# Mutating an antibody Fv against ribonuclease VapC

The target is VapC, a bacterial ribonuclease. The site is a mostly helical surface mixing charged and hydrophobic side chains.

Target sequence: MIVADTSVAVAGFARWHEWHAAARVALREGARLVAHSALETYSVLTRLPPPNRVSGVAVRDYLERSFSDSYLTLRPRDQRLLVPRLVELEVAGGAVYDALIALTAASAGASLLTCDRRARETYQRCGVDAHLLGR

Starting design: VH: QVQLQESGPGLVAPSQSLSITCTVSGFSSIFDTVNWVRQPPGKGLEWLGMILNGGLPKYNSALKSRLSISKDNSKSQVFLKMNSLHTDDTARYYCARSAASYIDYWGQGTTLTVSS VL: DIVLTQSPASLSASVGETVTITCRASGNIGSFLAWYQQKQGKSPQLLVYYASSLADGVPSRFSGSGSGTQYSLKINSLQPDDFGSYYCQHYLFTPRTFGGGTKLEIK

Modelled complex:
């Protein structure tokens, strides 16, 4: 199983993105999405500066067409353990959302695709099998 | 059903290295953590370290220079290695599971004797 | 590192008595304290977590209390099966540490 993070989902929509073509291939090959990444993709795309700002309807349609399976989530019991685990991982601030995505993918036994080099350290700390999207 | 089983060499000479294997089963969460604890004969419990599911180890401060904890997820095994053994390292060695940070399941332990 | 000091180191009591064991932490551990029972020749077993929550299957005659740096384990109406050693452990910080233990013997 392959999971795309928010950066890959954004790249798959944004035709101007340098990784757009590679992201499109990953989505067509059945990459899954973590529920939090769907929310972040919506947030990122709907707040872009004009002329690139995307309507909520367009993001909704994109997500429904690209990700036909249910989104991945942590089980409620595991979600309760997340904050204690973030302390042990020494992950704080904005990086906690990258950790949520990574741990959710790892819990599903999945590899994680990303365009975001900044998230690399957090993904490594979480122990998810993460790969940079490449040509 | 959570189970942990330690296996080790039993008897080792001073200055040599220890390797103990913990075989685990019934772990259902990526938050399941393996701890190592030892108990010298007639003495109390000493926490040695732990390894998070993703492979990040944490160690007892006093023993950190001699300890290495690692895992092989494909075999469901966790390894404790300790270098430069002394007779004071004679103890029963336990592996133990925690999920919410406290230990809730213990292995039976394996005895290590360090003797010439 | 947090040092846990248990008192008493050993204790003799009769079946039916009530005993209290204490655990003092060298710094505030925020109720992140567990109690373990170890019978002769056996592995430790969890009794209490979060200072006062009983683990599954632990009889209600056991109770934990305390906060900050001061914690207690109380055993009401001792049974023959309760004799053995008791350890506190904190889990707020890394490294984890155990108390020195309390040996509870039959009088």
């Amino acid at each position: 199983m392959i999971v795309a993070d928010t950066s890959v989902a954004v790249a798959g929509f944004a035709r101007w993105h340098e990784w757009h073509a590679a992201a499109r291939v990953a989505l067509r090959e059945g990459a899954r999405l973590v529920a939090h990444s769907a929310l972040e993709t919506y947030s990122v795309l709907t707040r872009l500066p004009p002329p690139n700002r995307v309507s909520g309807v367009a993001v909704r349609d994109y997500l429904e067409r690209s990700f036909s399976d249910s989104y991945l989530t942590l089980r409620p019991r595991d979600q309760r353990l997340l904050v204690p685990r973030l302390v042990e991982l020494e992950v704080a601030g904005g990086a906690v959302y990258d950790a949520l995505i990574a741990l959710t993918a790892a819990s599903a036994g999945a590899s994680l695709l990303t365009c975001d080099r900044r998230a690399r350290e957090t993904y490594q700390r979480c122990g998810v099998d993460a790969h940079l999207l490449g040509r | 059903q959570v189970q942990l089983q330690e296996s080790g060499p039993g008897l080792v000479a001073p200055s040599q290295s220890l390797s103990i294997t913990c075989t685990v089963s019934g772990f259902s969460s990526i938050f399941d953590t393996v701890n190592w604890v030892r108990q010298p004969p007639g003495k109390g419990l000493e926490w040695l370290g732990m390894i998070l599911n993703g492979g990040l180890p944490k160690y007892n401060s006093a023993l950190k220079s001699r300890l290495s904890i690692s895992k092989d997820n494909s075999k469901s095994q966790v390894f404790l290695k300790m270098n430069s053994l002394h007779t004071d390292d004679t103890a029963r060695y336990y592996c133990a599971r925690s999920a919410a940070s406290y230990i809730d399941y213990w292995g039976q332990g394996t005895t290590l004797t360090v003797s010439s | 590192d947090i040092v846990l000091t248990q008192s008493p180191a050993s204790l003799s009591a009769s079946v039916g008595e009530t005993v209290t064991i204490t655990c003092r932490a060298s710094g505030n551990i925020g109720s992140f304290l567990a109690w373990y029972q170890q019978k002769q020749g056996k592995s430790p077993q969890l009794l209490v977590y979060y200072a006062s929550s009983l683990a599954d299957g632990v009889p209600s005659r056991f109770s934990g209390s305390g906060s900050g740096t001061q914690y207690s384990l109380k055993i009401n109406s001792l049974q023959p099966d309760d004799f053995g050693s008791y350890y506190c452990q904190h889990y707020l910080f890394t490294p984890r540490t155990f108390g020195g233990g309390t040996k509870l013997e039959i009088k």

H: and L: mark the antibody's heavy and light chains, each numbered sequentially; unprefixed residues belong to the target. All structures and outcomes here come from computation, not experiment. The starting design is the first lead.

## H:P57T and H:S101G

Problem: H:Pro57 has no stable target contact, and H:Ser101 grazes Pro84. Would you expect these mutations to loosen the hold?

Solution: No, the predicted hold tightens, and this variant becomes the current lead. H:Thr57 also lacks stable contact, while H:Gly101 brushes Glu88. These contacts do not explain the gain.

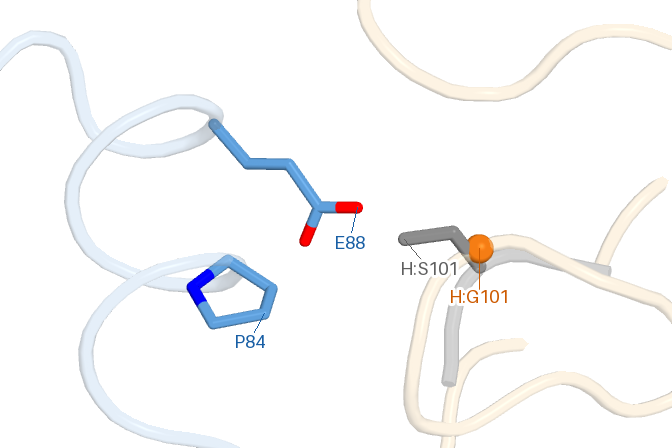
H:S101G beside Pro84 and Glu88, with old side chains gray, new ones orange and target residues blue. Throughout, dashed lines are the polar contacts of just the one model drawn; the text counts only contacts that most of the models share.

## H:F31G and H:M50A

Problem: H:Phe31, in CDR-H1, nestles against Leu74, Asp78, Leu81, Leu82, Arg85 and Leu103, and its backbone hydrogen-bonds to Arg85. H:Met50 rests on Glu88. Does trimming both improve complementarity?

Solution: No, predicted binding worsens sharply, and the lead stays. The variant cannot be placed reliably, perhaps because losing the ring empties a leucine-lined patch, though the methionine may matter too.

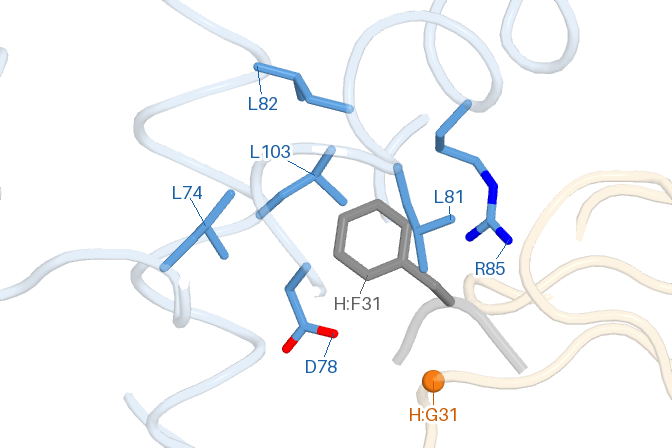
H:F31G laid onto the earlier pose, with Leu74, Asp78, Leu81, Leu82, Arg85 and Leu103.

## H:F31N and H:T33S

Problem: H:Phe31 covers the leucine patch, and H:Thr33 hydrogen-bonds to Arg85. Would these mutations strengthen the grip?

Solution: No, the predicted grip is far weaker, and both are dropped. No dependable pose emerges. Small, polar asparagine is plausibly a poor partner for leucines.

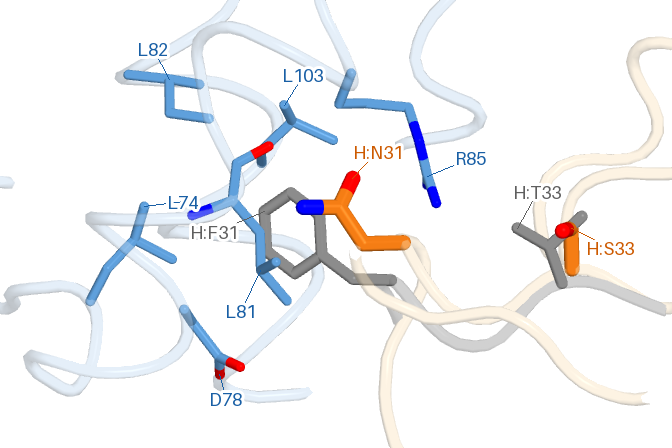
H:F31N and H:T33S laid onto the earlier pose, with Asp78, Arg85 and the surrounding leucines.

## H:K58N and H:A99F

Problem: H:Lys58 forms a salt bridge with Glu90 and a hydrogen bond to the Glu88 backbone. H:Ala99, in CDR-H3, skims Leu81 and Arg85. How does this variant compare with the current lead?

Solution: It is predicted to bind far worse and is discarded. Its placement is uncertain. Asparagine lacks lysine's charge and reach, and the phenyl ring may fit badly.

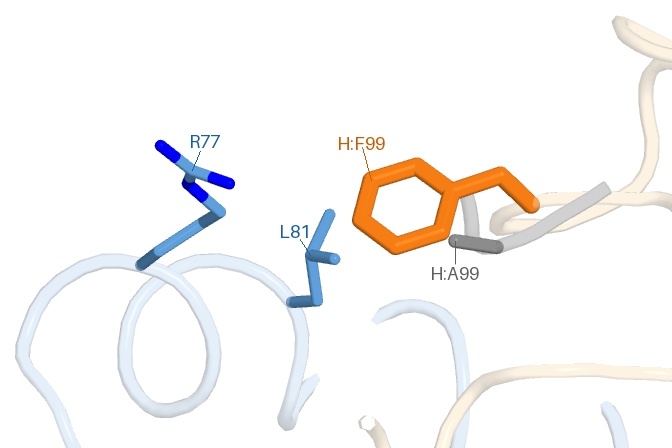
H:A99F beside Arg77 and Leu81.

## H:T33Y, H:A99L and H:G101N

Problem: H:Thr33 hydrogen-bonds to Arg85, H:Ala99 skims Leu81 and Arg85, and H:Gly101 brushes Glu88. Does binding increase, decrease or stay unchanged?

Solution: Predicted binding decreases greatly, so the lead stands. There is no trustworthy pose. Each mutation adds bulk, suggesting crowding around Arg85 and Glu88.

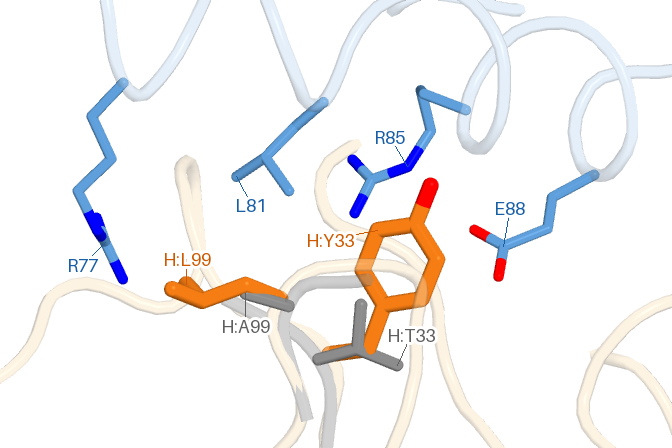
H:T33Y and H:A99L laid onto the earlier pose, with Arg77, Leu81, Arg85 and Glu88.

## H:A99E and L:T94P

Problem: H:Ala99 lightly touches Leu81 and Arg85, while L:Thr94 has no lasting target contact. Would you expect the hold to loosen?

Solution: No, the modelled hold tightens, making this the current lead. H:Glu99 forms a salt bridge with Arg77 and lies against Leu81, and L:Pro94 meets Glu88. Either could help. Unlike phenylalanine or leucine, glutamate offers Arg77 an opposite charge.

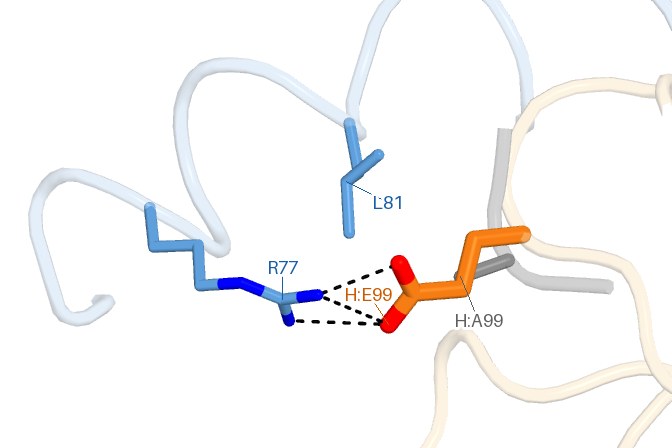
H:A99E beside Arg77 and Leu81.

## H:F31E and H:T33Y

Problem: H:Phe31 sits among the leucines and against Asp78, and H:Thr33 hydrogen-bonds to Arg85. Does this pair improve complementarity?

Solution: No, predicted binding is much worse, and neither is kept. No convincing pose forms. Glutamate would put negative charge among leucines and near Asp78, while tyrosine may crowd Arg85.

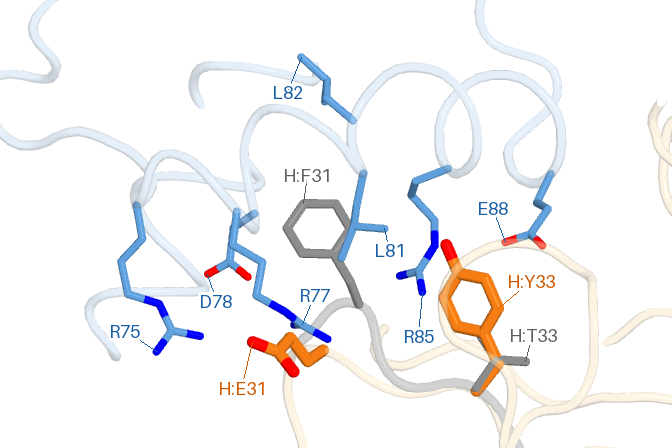
H:F31E and H:T33Y laid onto the earlier pose, with residues including Asp78, Leu81, Leu82 and Arg85.

## H:I30M and H:L52D

Problem: H:Ile30 lies against Leu103, Ala106 and Ser107, its backbone hydrogen-bonding to Arg85. H:Leu52 leans on Arg85, Glu88 and Leu89. Would these mutations strengthen the grip?

Solution: No, the computed grip weakens severely, leaving the lead in place. The pose is unresolved. Aspartate might repel Glu88, and flexible methionine may fit less snugly than branched isoleucine.

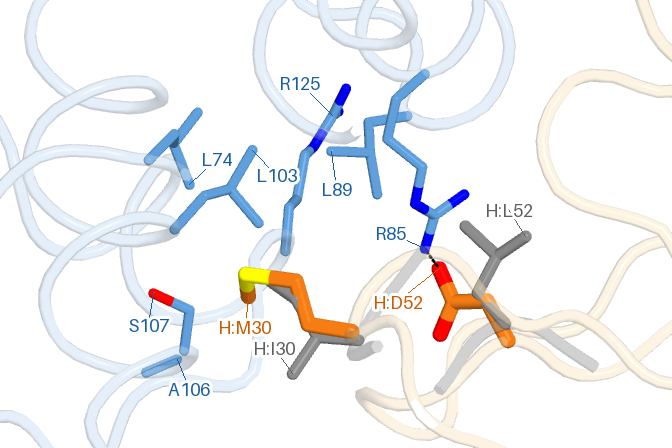
H:I30M and H:L52D with residues including Arg85, Leu89, Leu103, Ala106 and Ser107.

## L:R96Y

Problem: L:Arg96, in CDR-L3, forms a salt bridge with Glu88. How does the tyrosine variant compare with the current lead?

Solution: It is predicted to bind better and takes over as lead. L:Tyr96 hydrogen-bonds to Glu88, and this lone mutation earns the credit. Tyrosine may keep a polar link while costing less to strip of water than arginine.

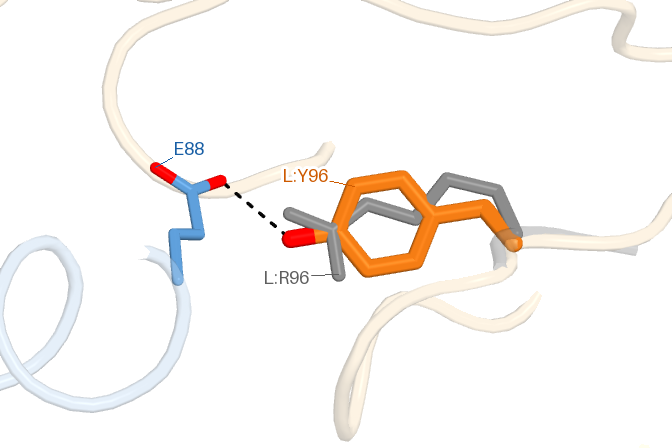
L:R96Y beside Glu88.

## H:S29N and H:A100Y

Problem: H:Ser29 hydrogen-bonds to Asp78, and H:Ala100 rests on Pro84. Is binding increased, decreased or unchanged?

Solution: Predicted binding falls steeply, and the variant is set aside. H:Asn29 keeps the hydrogen bond and H:Tyr100 touches Pro84 and Glu88, but H:Phe31 loses Leu74 and Leu103. The larger side chains may shift that ring out of its seat.

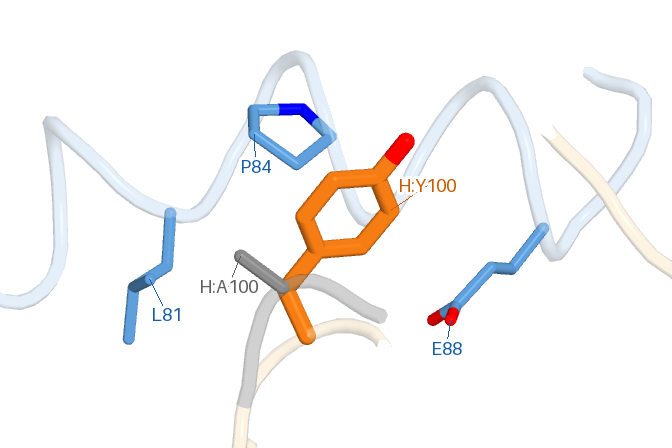
H:A100Y beside Leu81, Pro84 and Glu88.

## H:N53S and L:L92F

Problem: H:Asn53 grazes Arg85, and L:Leu92 grazes Val87. Would you expect these mutations to loosen the hold?

Solution: No, the predicted hold is about the same, and the lead is retained. Both new residues remain marginal contacts. Neighbouring L:Phe93 now meets Val87 and Glu90, without evident benefit.

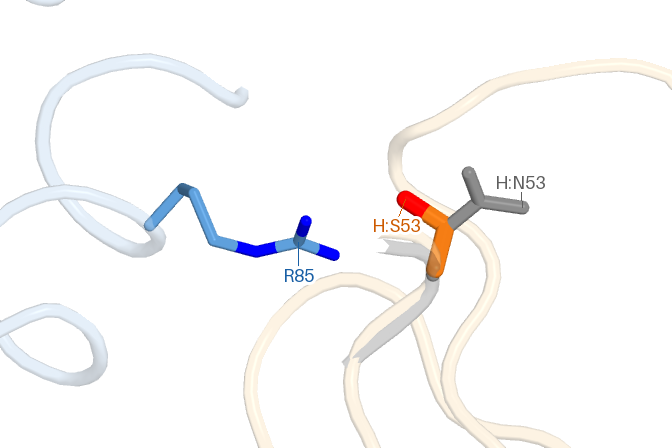
H:N53S beside Arg85.

## H:G54Y and H:A100E

Problem: H:Gly54 just reaches Cys126 and Gly127, and H:Ala100 rests on Pro84. Do these mutations improve complementarity?

Solution: No, modelled binding deteriorates badly, and both are dropped. No reliable pose is found. Tyrosine may lack room or strain the loop, and H:Ala100 has again been enlarged, this time with a charge.

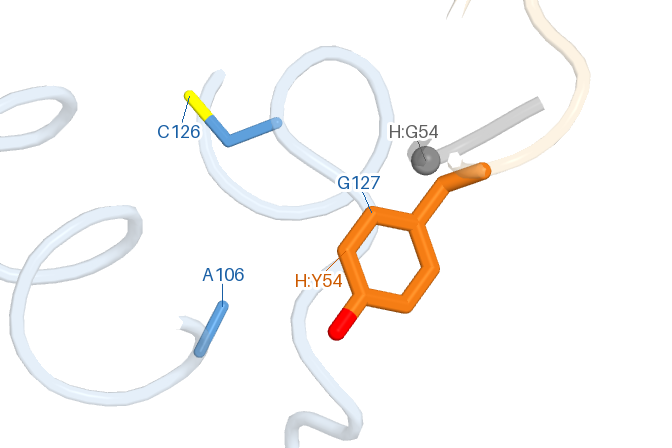
H:G54Y beside Ala106, Cys126 and Gly127.

## H:S28T and L:F32Y

Problem: H:Ser28 brushes Arg75, and L:Phe32 has no consistent target contact. Would these mutations strengthen the grip?

Solution: No, predicted binding stays roughly where it was, and the lead is unchanged. H:Thr28 still brushes Arg75 and L:Tyr32 gains no partner, as might be expected of conservative changes at the periphery.

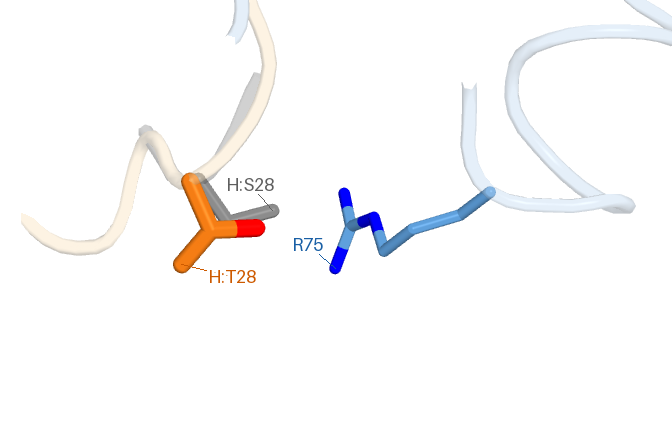
H:S28T beside Arg75.

## H:S28T, H:T33S and H:Y102L

Problem: H:Ser28 brushes Arg75, H:Thr33 hydrogen-bonds to Arg85, and H:Tyr102 has no stable target contact. How does this variant compare with the current lead?

Solution: It is predicted to bind better and becomes the lead. The mutated positions keep their contact patterns, while H:Leu56 gains Arg125 and H:Met50 leaves Glu88. A subtle repositioning may be responsible, but no mutation is isolated. Tolerance of H:Ser33 here points to H:F31N as the likelier cause of their earlier joint loss.

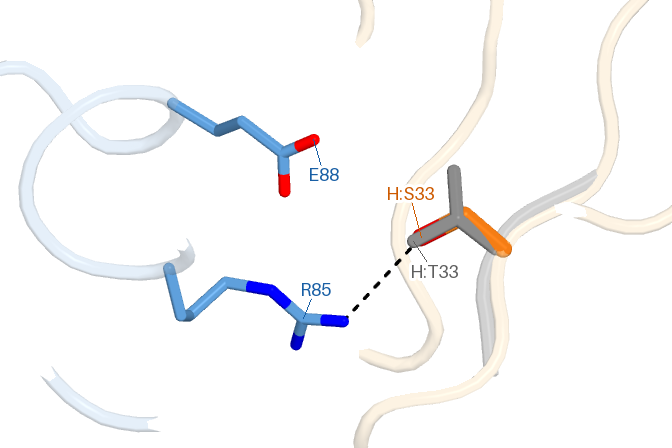
H:T33S beside Arg85 and Glu88.

## The final design

The best design carries H:S28T, H:T33S, H:P57T, H:A99E, H:S101G, H:Y102L, L:T94P and L:R96Y. It is predicted to bind far better than the start, with a confidently modelled interface.

Final sequence: VH: QVQLQESGPGLVAPSQSLSITCTVSGFTSIFDSVNWVRQPPGKGLEWLGMILNGGLTKYNSALKSRLSISKDNSKSQVFLKMNSLHTDDTARYYCARSEAGLIDYWGQGTTLTVSS VL: DIVLTQSPASLSASVGETVTITCRASGNIGSFLAWYQQKQGKSPQLLVYYASSLADGVPSRFSGSGSGTQYSLKINSLQPDDFGSYYCQHYLFPPYTFGGGTKLEIK

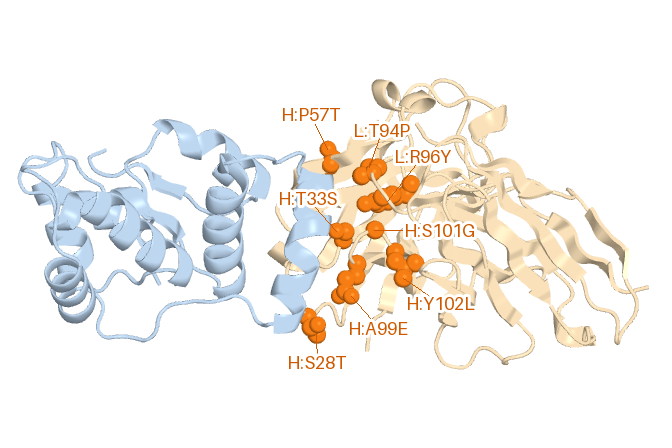
The final complex, with the target pale blue, the binder pale orange and side chains differing from the start as orange spheres.

## What this target wants

The predictions favor a hydrophobic center: H:Phe31 on the patch around Leu74, Leu81 and Leu103, H:Ile30 against Leu103 and Ala106, and H:Leu52 against Leu89. Arg85 takes hydrogen bonds from the backbone of H:Ile30 and H:Phe31 and from a small hydroxyl side chain at H:33.

Around this center, they favor matched polar partners: H:Glu99 for Arg77, H:Lys58 for Glu90, H:Ser29 for Asp78, and tyrosine over arginine at L:96 for Glu88.

They disfavor small or polar replacements for H:Phe31, an acid at H:52, large hydrophobic residues at H:99, and added bulk at H:33, H:54 or H:100. Each of these warnings comes from combined mutations, so the blame on any one position remains an inference.